Binder recognition of a bacterial DUF309 domain

The site on this DUF309 domain-containing protein, from an unclassified bacterium, posed a problem of mixed chemistry. Its helices placed aromatic and aliphatic side chains beside acidic and basic ones, and its loops added histidine and arginine. A binder had to cover nonpolar surface without stranding the nearby charges. All structures and binding effects described here were computed, not measured.

Target sequence: MAPLPPRRLTDLPLPSYRHIPGETPHPTRSAEGHSYNPGGAQPDLPGLPDLPDLNRSAPLACEEFLYGVDLFNGGYWWECHEALEGLWRVAGRGSPAGHVLQAVIMCAVAHLKIIKGNTVGARRLFHNAERHVFEAEKMDLGLDLIGMLAETGAFVFQDSEKPAVLRLLD

Starting binder, an 80-residue minibinder: SKEDLIEELDELNEEYGLVGFFYMMDDEVIESLYQAAKEGDKSAIRSILDKLADEVLSDAGLKIFDKIRDKIIEKAIENA

Each design was compared with its parent, the best binder up to that point.

1. Substituting D to N at position 54, E to R at 55 and L to D at 57 made the modelled interaction much weaker. In the parent, D54 formed a salt bridge with target R29, and the backbone of L57 hydrogen-bonded to target H26 and R29. The variant could not be placed reliably. Losing the bridge or bringing an arginine near R29 may have contributed, but the substitutions were not separated.

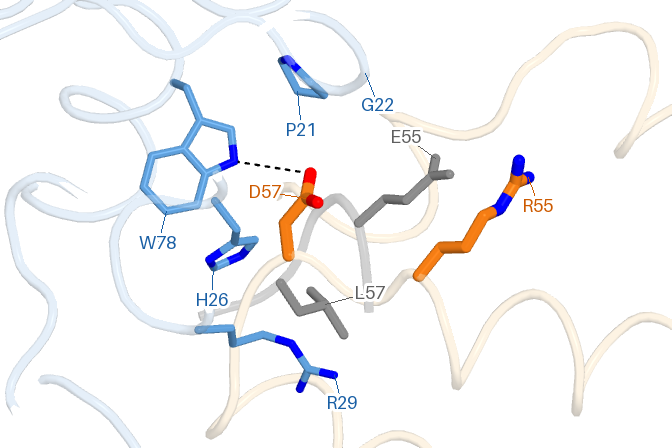
L to D at 57 and E to R at 55 near target H26, R29 and W78, with old side chains gray, new ones orange and target residues blue. Dashes in these pictures mark polar contacts in a single prediction; some don't hold up in repeat predictions, and the text doesn't count them.

2. With L to G at position 57 and K to R at 63, the design was expected to be a weaker binder. K63 had only grazed target P43 and D44, and no dependable complex emerged. Glycine retains the backbone groups that L57 used, but its flexibility may have loosened the loop presenting them.

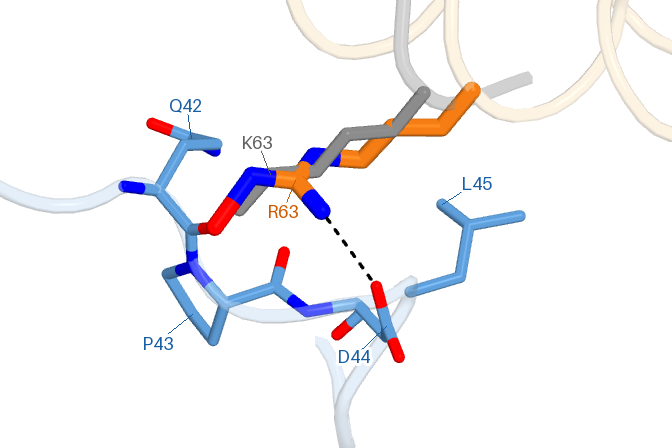
K to R at 63 beside target Q42, P43, D44 and L45.

3. D to L at position 10 and M to R at 24 were expected to reduce affinity sharply. D10 had paired with target R124, while M24 lay against target W78, V109 and L112. The new binding mode was uncertain, but leucine cannot form a salt bridge, and arginine plausibly suited that nonpolar patch poorly.

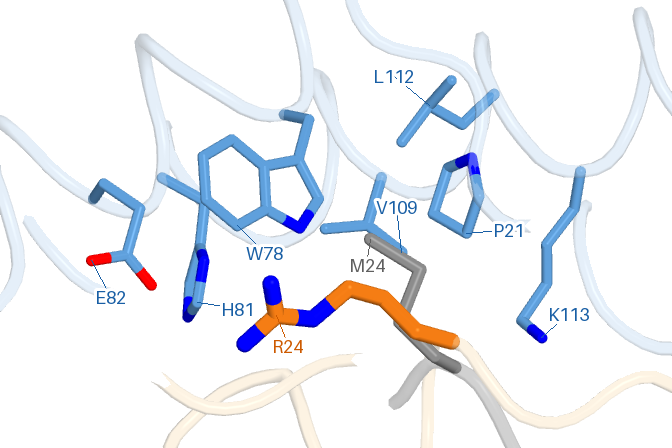
M to R at 24 among target W78, V109, L112 and K113.

4. The modelled interaction became much weaker with V to K at position 19 and A to L at 60. V19 had rested on target E85 and I105, whereas A60 only brushed target L45. No trustworthy geometry resulted. Despite the neighbouring glutamate, a long, charged lysine may have fitted poorly in the space valine occupied.

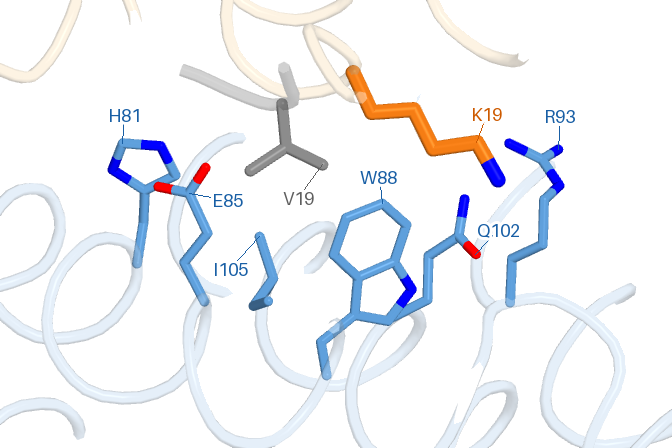
V to K at 19 near target E85, W88, Q102 and I105.

5. A design carrying E to D at position 14, S to Q at 58 and L to P at 62 was expected to be a far weaker binder. E14 had lain against target R93 and L62 against target R29, while S58 made little contact. The model gave no firm placement. Proline could have disrupted the binder's fourth helix, although the shorter acid or larger loop residue could also have mattered.

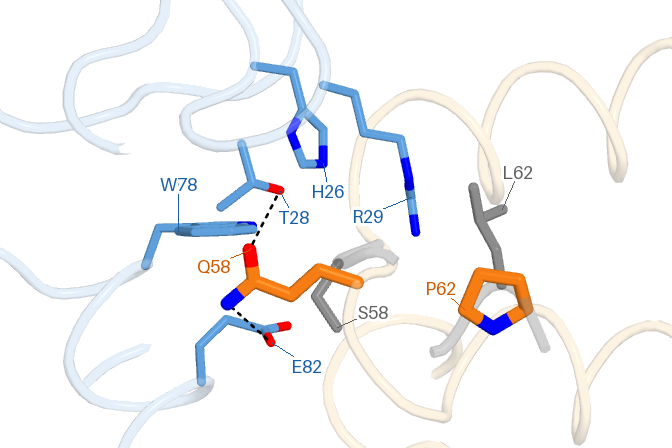
S to Q at 58 and L to P at 62 near target H26, R29 and E82.

6. D to R at position 10, E to R at 15 and D to P at 59 together weakened the modelled interaction. D10 and D59 had formed salt bridges with target R124 and R29, respectively, and E15 had skimmed target R93. The complex was left unresolved, but removing acids from beside target arginines probably eroded charge complementarity.

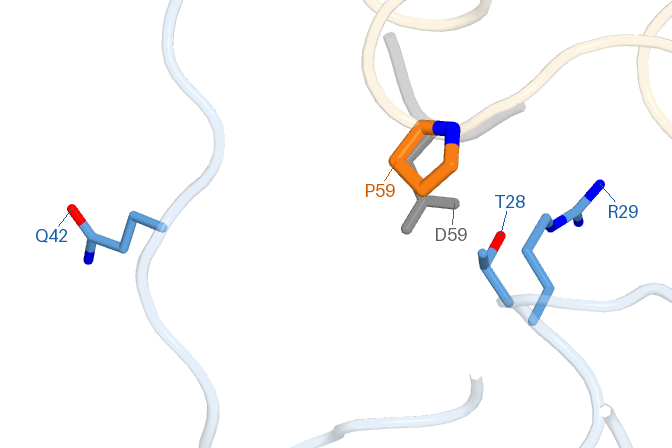
D to P at 59 beside target T28, R29 and Q42.

7. A large drop in affinity was expected from G to Q at position 20, S to D at 58 and L to Q at 62. G20 had lightly touched target H81 and E85, and S58 had been close to target R29 and E82. With no reliable structure, repulsion between D58 and target E82 remained one possibility, and loss of the L62 packing on target R29 another.

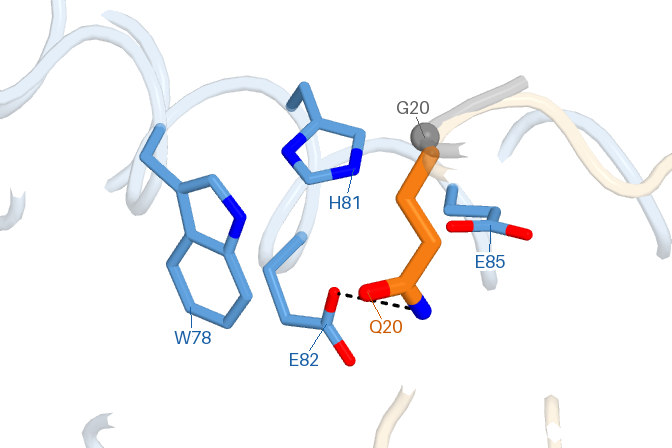
G to Q at 20 near target W78, H81, E82 and E85.

8. Substituting K to L at position 2, L to I at 18 and S to G at 58 was expected to enhance affinity. Position 2 still had no stable contact, and position 18 remained peripheral, but G58 gained a backbone hydrogen bond to target E82. Elsewhere, binder G20 and D59 acquired hydrogen bonds to target E85 and T28, while binder Y23 lost its packing on target V109. Glycine may have let the loop settle closer, though its effect was not isolated. This design became the parent.

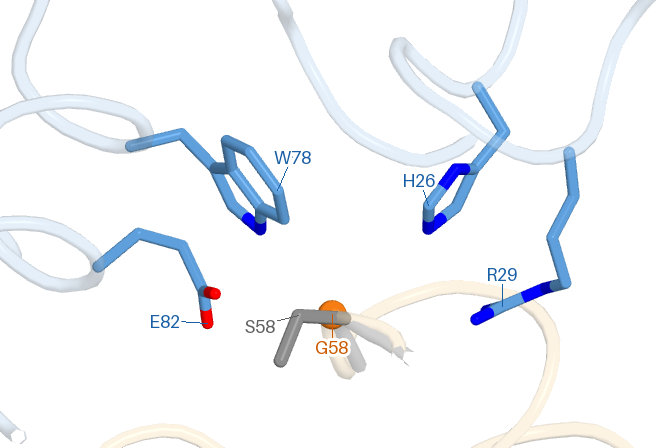
S to G at 58 near target H26, R29, W78 and E82.

9. G to M at position 20 left the modelled interaction essentially unchanged. Methionine packed against target W78, H81 and V109, but the backbone hydrogen bond from this position to target E85 disappeared. Binder V19 also lost its hold on target E85, and binder M24 left target W78. The gains and losses apparently cancelled, and the parent was kept.

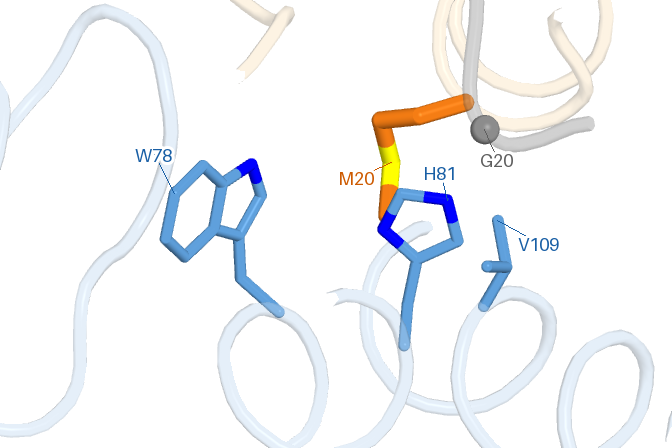
G to M at 20 beside target W78, H81 and V109.

10. With D to R at position 26, A to D at 53 and E to K at 55, the design was expected to be a much weaker binder. In the parent, D26 formed a salt bridge with target K113 and a hydrogen bond with target N118, while E55 lay on target P21 and G22 and bonded to the latter's backbone. A53 had been marginal. The variant found no convincing placement, perhaps because the two charge reversals undid these pairings.

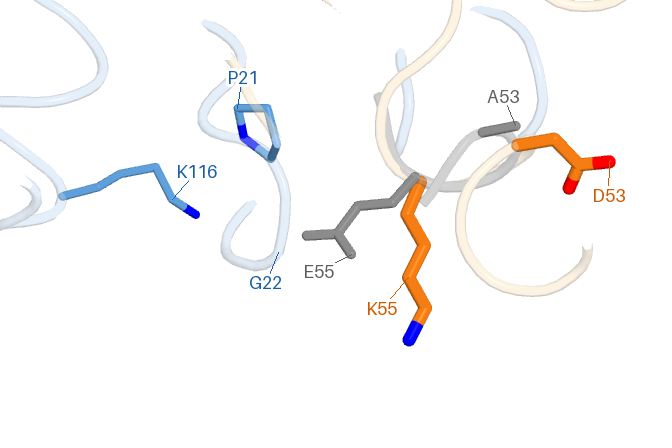
E to K at 55 and A to D at 53 with target P21, G22 and K116.

11. D to S at position 26 and E to G at 55 were expected to reduce affinity greatly. S26 lost the bridge to target K113 and hardly reached target N118, while G55 gave up the contacts with target P21 and G22. No positive charge had been added, which suggested that at least one of the original side chains was valuable in itself.

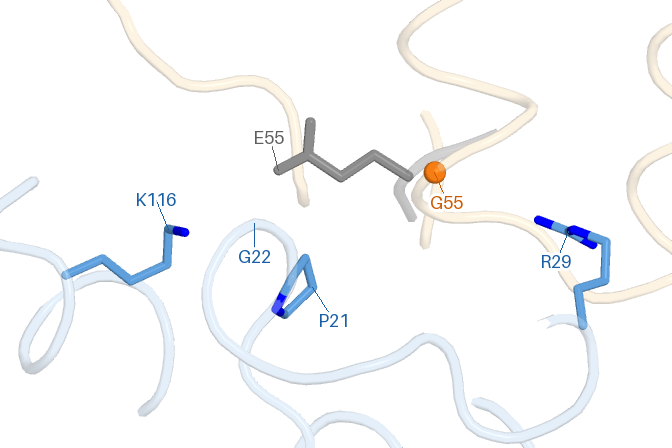
E to G at 55 with target P21, G22, R29 and K116.

12. The modelled interaction became much stronger with V to L at position 56 alone. Leucine kept the backbone hydrogen bond to target W78 and packed against target P21, a contact the parent's valine lacked. Its longer reach probably filled that nonpolar space better, and leucine also favors helices more than valine does. Other contacts shifted: binder E14 met target W88, and binder V19 bonded to target H81, while binder Y23 lost its hydrogen bond to target Q102. The substitution was carried forward.

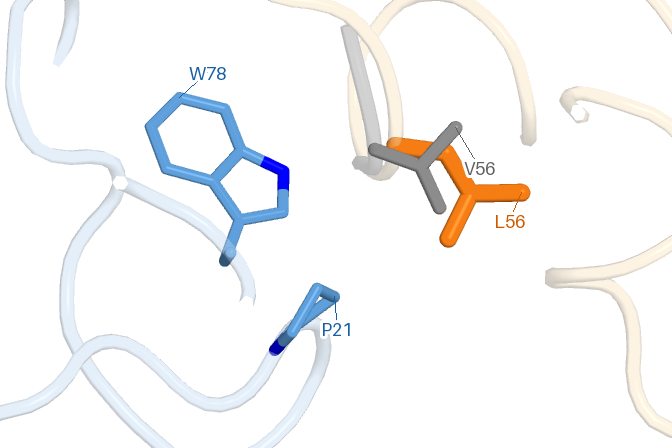
V to L at 56 beside target P21 and W78.

13. L to Q at position 62 was expected to give a far weaker binder. Leucine had packed against target R29, which glutamine scarcely touched, and the parent's recently gained contacts with target W88 and H81 were lost. Arginine offers an aliphatic stem and a flat face as well as a charge, and a hydrophobic partner appeared to suit it here. This loss could also have contributed to designs 5 and 7.

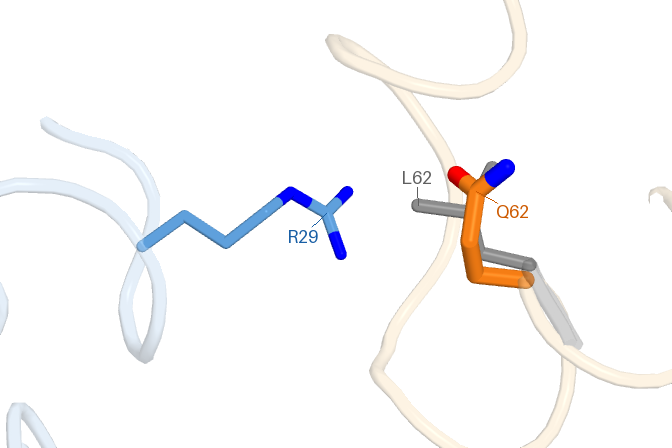
L to Q at 62 beside target R29.

14. D to Q at position 54 and G to S at 61 were together expected to enhance affinity. Q54 gave up the salt bridge to target R29 but retained the backbone hydrogen bond. G61 had only brushed target R89, whereas S61 hydrogen-bonded to both target E85 and R89. A small hydroxyl that can donate and accept hydrogen bonds suits such a pair, though neither substitution was tested alone. The bridge at 54 was dispensable in this combination, which became the parent.

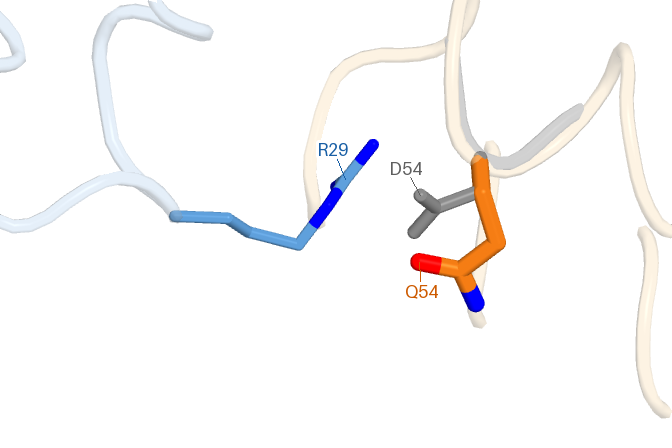
D to Q at 54 beside target R29.

15. E to K at position 15, E to S at 28 and S to D at 43 made the modelled interaction much weaker. Position 15 only skimmed target R93 before and after, and the other two had no lasting contact. Binder V19 and D27 lost hydrogen bonds to target H81 and N118. Repulsion between K15 and target R93 was possible, but the direct contacts did not explain so large a decline.

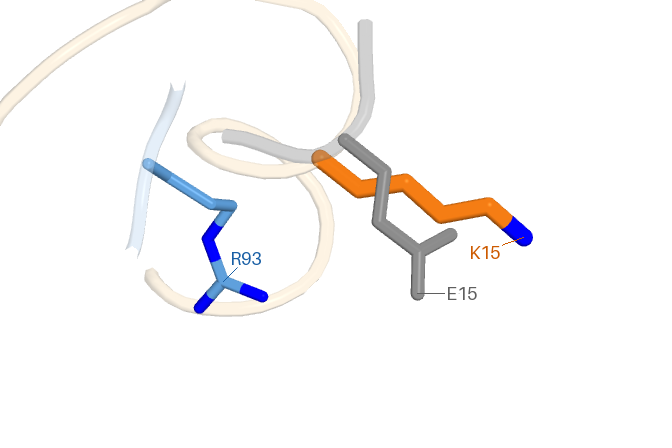
E to K at 15 near target R93.

Design 14 was the best overall and was expected to be a much stronger binder than the starting sequence. It combined L2, I18, Q54, L56, G58 and S61.

Final binder: SLEDLIEELDELNEEYGIVGFFYMMDDEVIESLYQAAKEGDKSAIRSILDKLAQELLGDASLKIFDKIRDKIIEKAIENA

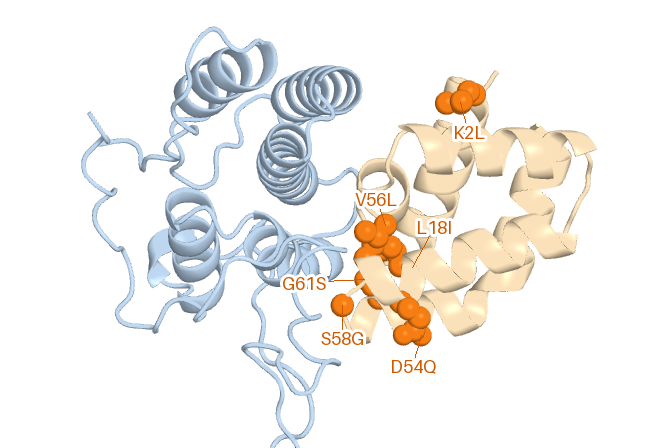
The final complex, with the target pale blue, the binder pale orange and side chains that differ from the start as orange spheres.

The predictions favored two binder segments as the main carriers of the interface. In one, nonpolar or aromatic side chains at 19, 23 and 24 covered the patch containing target I105, M106, V109 and L125. In the other, leucine at 56 met target P21 and leucine at 62 met target R29, the two preferences shown by single substitutions. Evidence from combined substitutions also favored leucine at 57, glycine at 58 near target E82, and serine at 61 beside target E85 and R89. Acidic side chains at 14, 26, 55 and 59 appeared worth keeping, while position 54 accepted glutamine. The predictions argued against replacing binder acids with bases near this target's arginines and lysines, putting charges at 19 or 24, or introducing proline into the fourth helix. Added hydrophobic bulk at 20 brought no predicted gain when it displaced existing contacts.